The starting design was an 89-residue minibinder against a DUF2493 domain-containing protein.

Target: MPTILVCGGREYDNRDRLYHVLDRLLLKVGRDDLVIVTGSQRKWHEAKRRFVGADFLAEEWAKEREIEYRGFPARWKSLKKKAGYERNTRMYQRSLPNGCIAFKGGAGTRMMCGIMIEYGITPWCIDWEYTPTPVSHRTALERSEGDNPYFTPT

Starting design: GKYTEKAKISGTENGIEYKATLYHNEDTDRFLLIVKDEDGKIYKIYATPIEDGDDFDYHIESEDDDPAIYDIMVVVYPELKKWLKENYQ

This is the structural model for those sequences.
Amino acid sequence: MPTILVCGGREYDNRDRLYHVLDRLLLKVGRDDLVIVTGSQRKWHEAKRRFVGADFLAEEWAKEREIEYRGFPARWKSLKKKAGYERNTRMYQRSLPNGCIAFKGGAGTRMMCGIMIEYGITPWCIDWEYTPTPVSHRTALERSEGDNPYFTPT
Amino acid sequence: GKYTEKAKISGTENGIEYKATLYHNEDTDRFLLIVKDEDGKIYKIYATPIEDGDDFDYHIESEDDDPAIYDIMVVVYPELKKWLKENYQ
């Protein structure tokens, strides 16, 4: 059963692009076989009067398409700096995803991509390119030509 | 942990009055909003402060997916934002 981790920016708001990408994934995998994993981040955008974020949009997509999803919200205790890292590590360890789709984001998205690469999963970065740290640069290059068996971005 | 009351919030959005009580768990910094509309329906919203670049914002969770949650956020978010400014700025 394909388990696909979806990550991206907390302010990612391109619903149509995300829906297009995940709909193509669904066509390749089939609804009974696909599970989506997210960090369950949901940010209120005051000026837009709506929730935003790649995690939120992916979960809304899964609800609308009746696709199984698992959310891993951060475990914040008095705003501990490591809560995001702990959540991202737990996402991998508890879900053991087969693939990763990464929508444009910031440092947290790059951290999740680095974790996936370290576990041998090349993220499909939608409309952006992952640049690894100097220590992990060679490993990322060696894996950059691999195909995602469940999705070809357009 | 233990939630303690910090504020009461009221407001009207799209013609519906909402009354909310803001609770804070000092052990986790998590906030709970218990919101009641004029028909007596109760909504529970959790807000957790998180780092957002050089600043702070909230991760928002709700017990249900009622569209009213959007109107409720318009009513309650200013008080949540005020709390962040007073305690993390």

The binder's helix laid I69, Y70, M73, V74 and Y77 across a patch centred on the target's W44 and F51, while binder I60 made backbone hydrogen bonds with target R42. Around these, binder E13, D52, D57, D65 and K81 formed salt bridges, and binder T48 and I50 rested against target W76.

All structures and effects described here were computed, with outcomes judged at the predicted interface, and none was measured. Each mutant was compared with its parent, the best design up to that point, and its substitutions were kept only if it did better.

## Y70W+Y77M

The helix mutant Y70W+Y77M was predicted to bind far worse. Both tyrosines had touched the target's W44, and without them no reliable pose emerged, leaving the responsible substitution unknown.

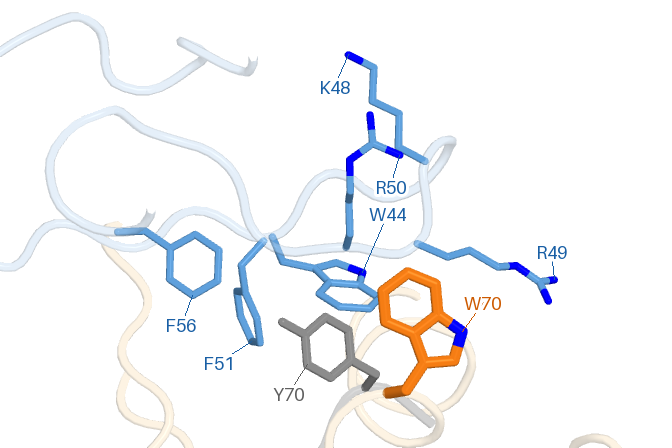
Y70W on the parent's pose near target W44 and F51, with the old side chain gray, the new one orange and target residues blue. Each close-up shows one of several predicted models, with close polar atoms joined by dashes; only those that persist from model to model count as bonds in the text.

## M73Q+Y77W

With M73Q+Y77W, predicted affinity decreased sharply, and the complex could not be modelled with confidence. Binder M73 had lain against target W44 and F51. A polar amide may suit those rings poorly, or the tryptophan may have been too bulky.

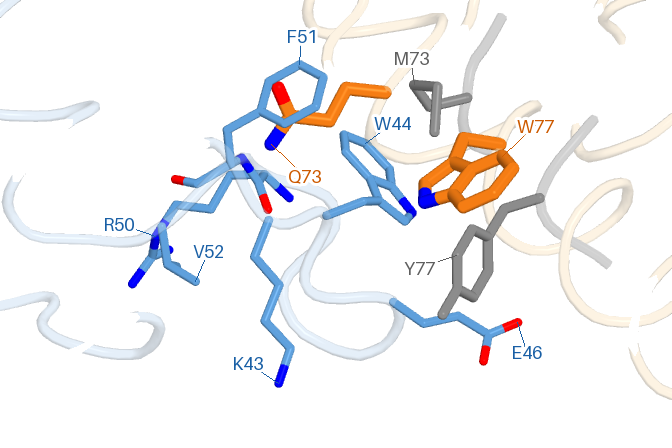
M73Q+Y77W on the parent's pose, near target W44, E46 and F51.

## D65W+Y70K

D65W+Y70K left predicted affinity about the same. In the binder's loop, W65 traded a salt bridge with target K63 for contact with target R42 and F51, while binder K70 still reached W44 and F51. Hydrogen bonds to target R42 disappeared, perhaps offsetting the new packing.

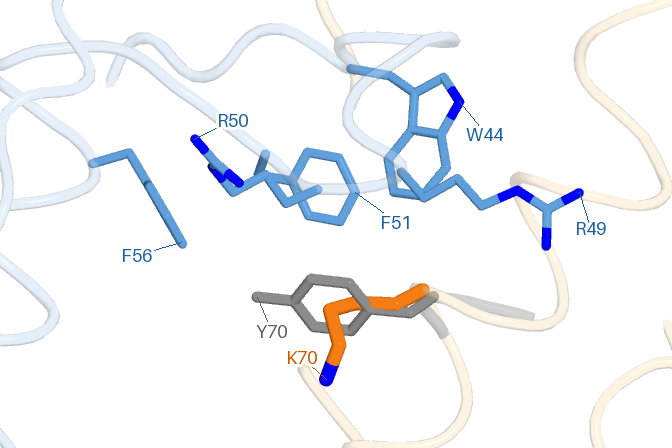
Y70K beside target W44, R50 and F51.

## D65A

D65A was expected to help, and it became the parent. Alanine gave up the salt bridge to target K63, but the binder repositioned: its D55 paired with target K43, and its D52 moved away from the like-charged target E11. The benefit probably came from this rearrangement.

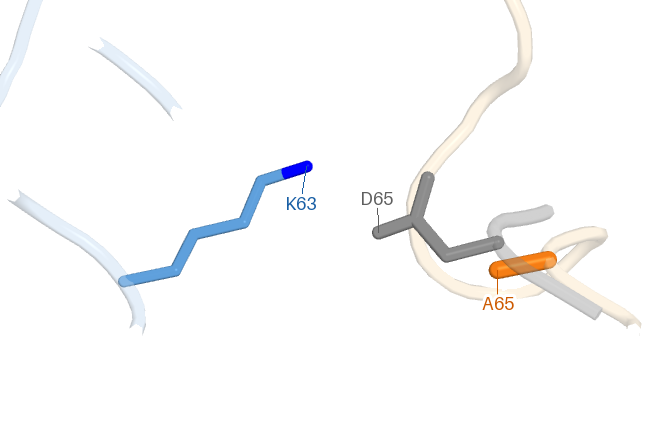
D65A with target K63.

## E51F+Y70R

The E51F+Y70R mutant was predicted to bind worse. Binder loop position 51 moved from target W76 to K80, and R70 kept only W44 of the tyrosine's partners. Binder Y58 also lost its backbone pairing with target R42 and its contact with W44, which may have contributed.

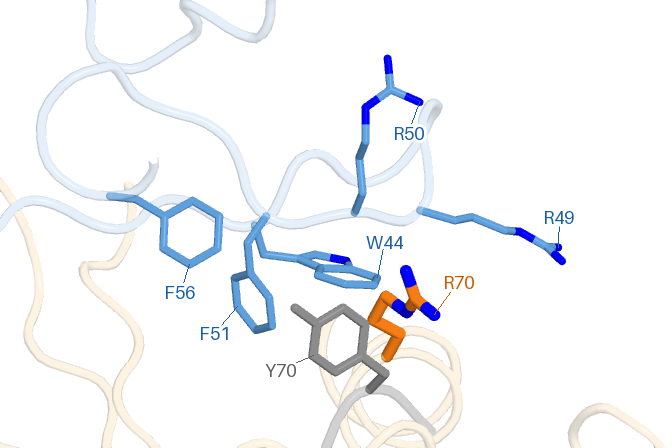
Y70R near target W44, R50 and F51.

## I60M+Y77V

Predicted affinity decreased with I60M+Y77V. Binder M60 held on to target F51 but left R42, and V77 still met target W44 and E46 in an altered pose. Valine offers less surface than tyrosine, though either substitution could have been responsible.

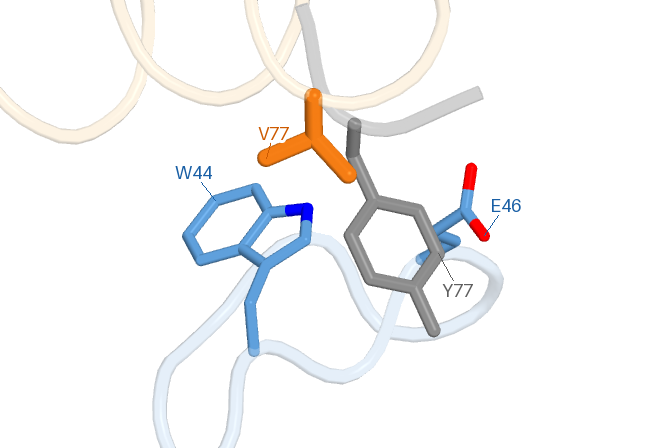
Y77V beside target W44 and E46.

## P49L

P49L was expected to hurt severely. This proline in a binder strand had only grazed target W76, yet leucine left no credible pose. So slight a contact does not explain the loss; leucine may simply have fitted badly.

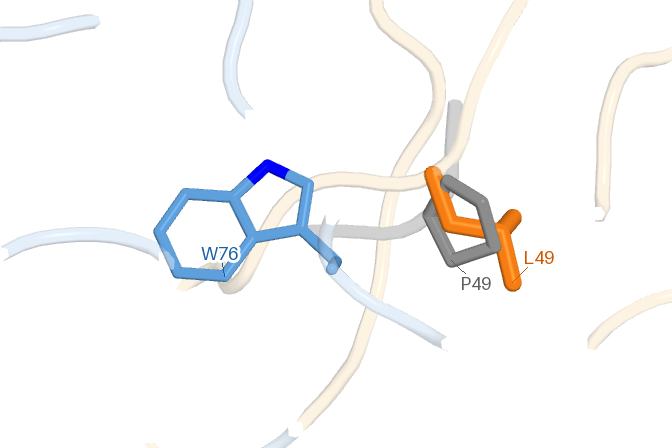
P49L near target W76.

## I50L+D57E

I50L+D57E made little difference to predicted binding. Binder L50 still lay against target R10, and E57 against target Q41. Both substitutions preserved the side chain's character, which probably explains the tolerance.

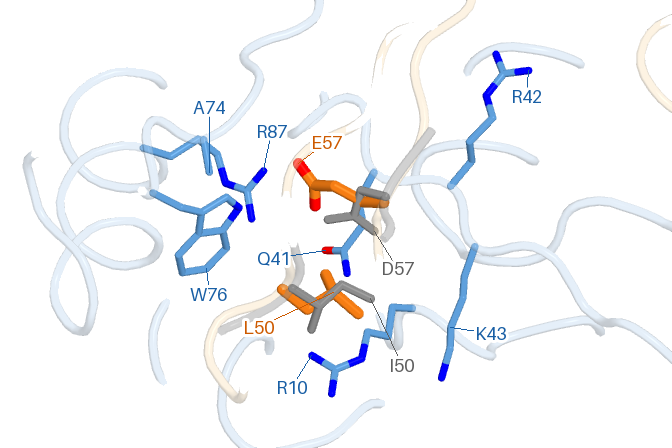
I50L+D57E near target R10, Q41 and K43.

## E26L+D55N

For E26L+D55N, in the binder's loops, predicted affinity decreased steeply. L26 gained a backbone hydrogen bond to target K77, but neutral N55 lost the salt bridge to target K43. The binder also moved, pulling its Y58 off target R42 and W44, a plausible source of the damage.

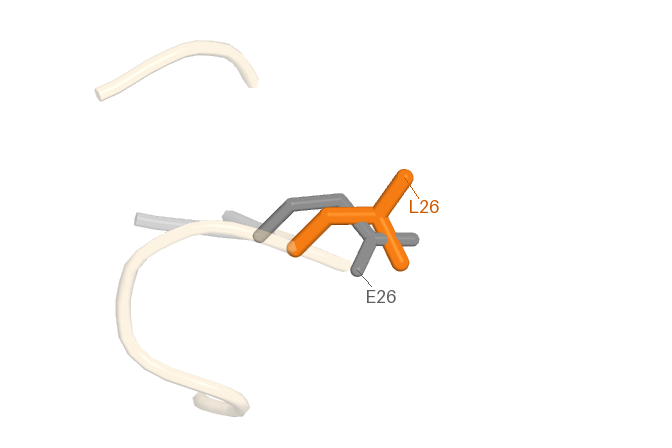
E26L, with the parent laid onto the mutant's pose.

## E13Q+Y70F

E13Q+Y70F was predicted to bind worse. On the binder's first strand, glutamine reduced a salt bridge with target R49 to a glancing contact. Binder F70 stayed against target W44 and F51 but lost R50. Either loss could account for the result.

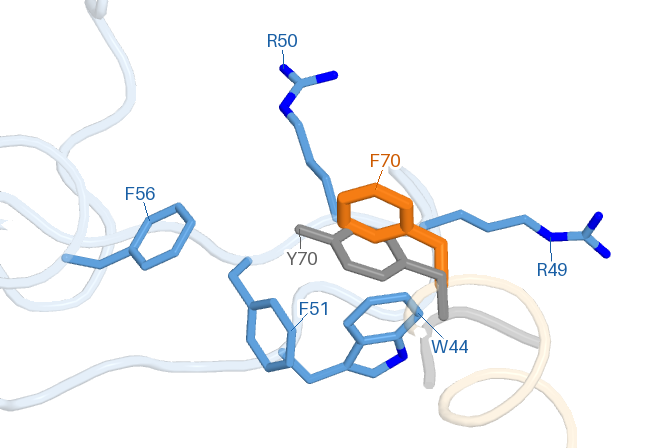
Y70F beside target W44, R50 and F51.

## D64N+Y70D

Predicted affinity increased with D64N+Y70D, making it the new parent. Binder N64 only brushed target K63, and D70 touched just W44. Elsewhere, binder D55 gained a salt bridge and binder F56 a backbone hydrogen bond, both to target R10. An acid may also suit the nearby target R49 and R50, but neither substitution was tested alone.

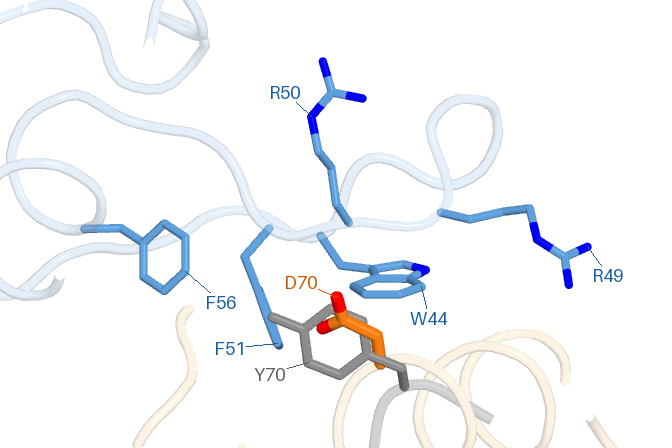
Y70D near target W44, R49 and R50.

## P49Y+D55Q

P49Y+D55Q was expected neither to help nor to hurt. Binder Y49 skimmed target W76 as proline had, so proline was not indispensable. Q55 lost the salt bridges to target R10 and K43 but stayed against K43, and a new hydrogen bond from binder D57 to target W76 may have compensated.

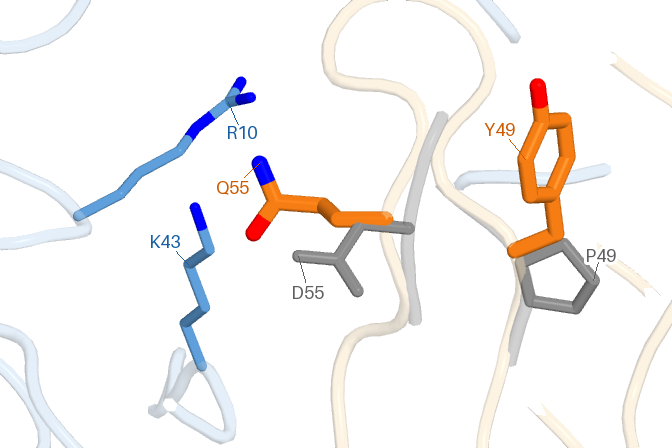
P49Y+D55Q with target R10 and K43.

## A65D

The reversion A65D was predicted to bind much worse. It restored the salt bridge to target K63, but the binder shifted, breaking its D55 bridges to target R10 and K43 and its F56 hydrogen bond to R10. Binder D52 and D57 took over those charged partners, apparently without making up the loss.

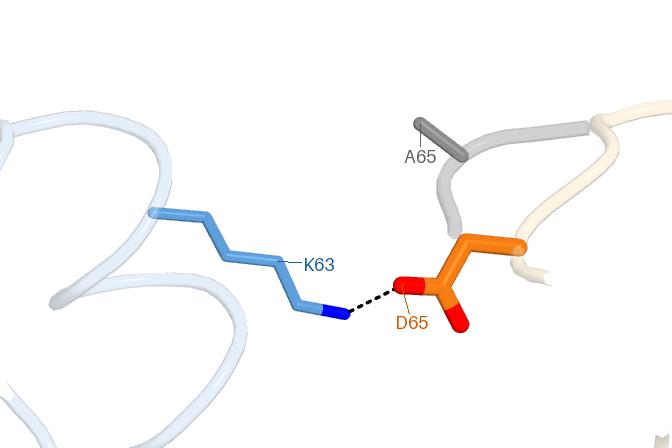
A65D and target K63, with the parent laid onto the mutant's pose.

## Y58F

Y58F was expected to hurt badly. From its binder strand, Y58 had nestled against target R42, W44 and F51, whereas phenylalanine made only faint contact with target R10 and R42 in a displaced pose. The hydroxyl, the only difference, seemed to help seat the ring, although no hydrogen bond explained how.

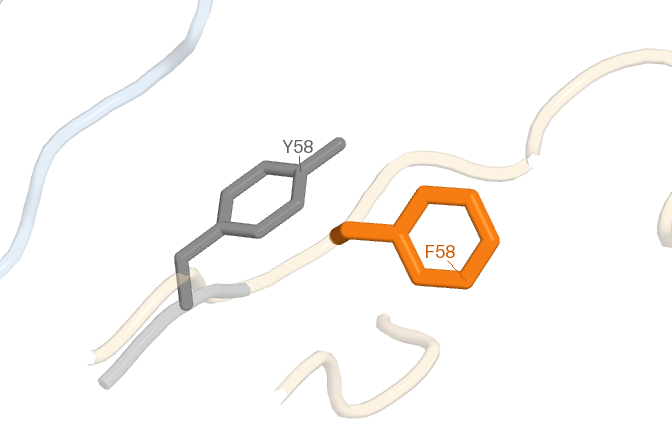
Y58F, with the parent laid onto the mutant's pose.

## K81R

With K81R, the design was predicted to bind far worse. On the binder's helix, arginine kept lysine's salt bridge to target E46, so the local contact does not explain the drop. Farther away, binder D55 and F56 let go of target R10, and binder Y58 left target W44, suggesting that the larger side chain disturbed the overall fit.

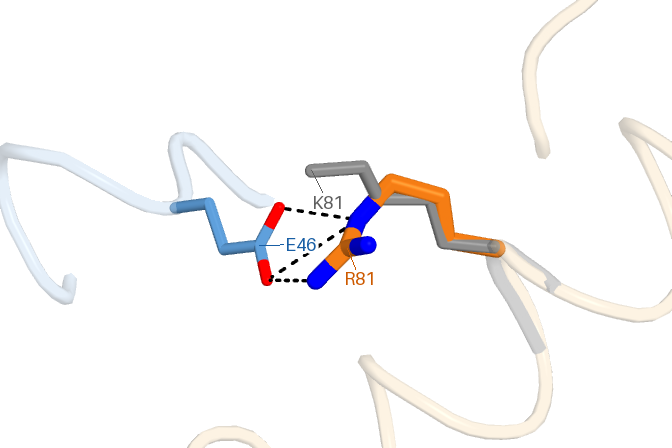
K81R beside target E46.

## Y58F+A65D

Combining Y58F+A65D produced a large decrease in predicted affinity. Binder D65 reached target K63, but F58 was again detached from target W44 and F51, and binder D55 lost its salt bridges. Neither substitution rescued the other.

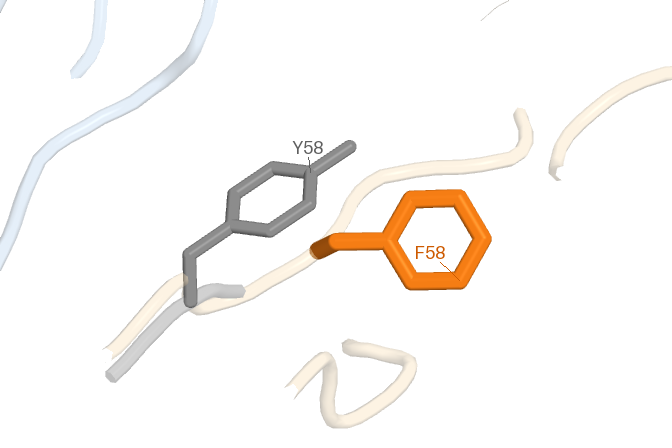
Y58F, with the parent laid onto the mutant's pose.

## I50T+A65D

I50T+A65D was expected to help, and both substitutions were kept. Binder T50 withdrew from target W76 and only grazed R10, while D65 formed salt bridges with target R42 and K63 despite lying near the like-charged target E60. Binder D57 paired with target R10, Y58 regained its backbone pairing with target R42, and H59 hydrogen-bonded to target S40. Since A65D alone had been predicted to hurt this same parent, the smaller threonine probably allowed a fit in which the aspartate was useful. I50T was not tested alone.

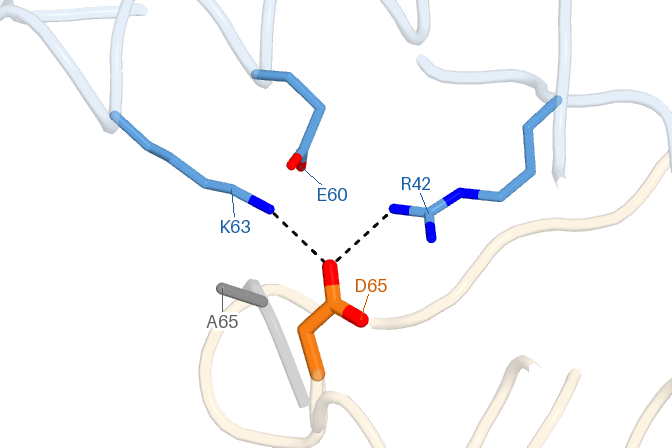
A65D near target R42, E60 and K63, with the parent laid onto the mutant's pose.

## The final design

That mutant was the best overall. It differed from the start by I50T+D64N+Y70D and was predicted to bind far better, with a confidently modelled interface.

Final design: GKYTEKAKISGTENGIEYKATLYHNEDTDRFLLIVKDEDGKIYKIYATPTEDGDDFDYHIESENDDPAIDDIMVVVYPELKKWLKENYQ

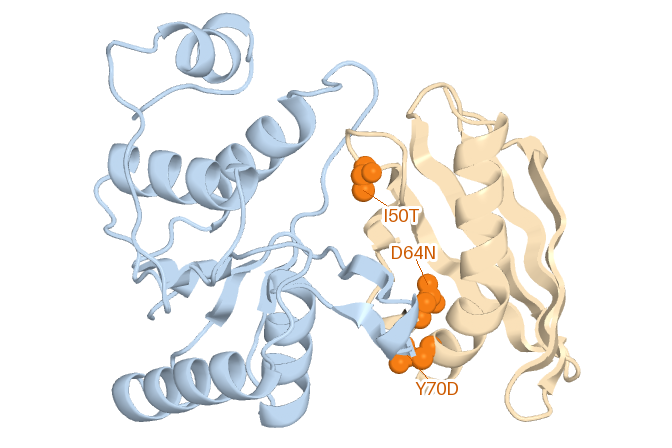
The final complex, with the target pale blue, the binder pale orange and the side chains that differ from the start as orange spheres.

## What the target wants

The predictions favored covering target W44 and F51 with nonpolar and aromatic side chains, supplied by binder Y58, I69, M73, V74 and Y77. The clearest preference was for tyrosine at 58, whose backbone also paired with target R42. Every mutant that replaced binder I60, M73 or Y77 was predicted to bind worse, though each carried a second substitution. Binder position 70 needed no ring and ended as aspartate.

Around that core, the predictions favored acids facing the target's basic residues: binder E13 at R49, D55 at K43, D57 at R10, and D65 at R42 and K63. Aspartate at 65 was favored with threonine at 50, whereas alanine was preferred alongside isoleucine. Opposite target E46, the preferred residue at binder position 81 was lysine.

The substitutions most clearly disfavored on their own were P49L, Y58F, K81R and, with I50 in place, A65D. Conservative chemistry or an added salt bridge was no guarantee of predicted affinity, which often seemed to depend on how the whole binder sat against target R10, R42 and W44.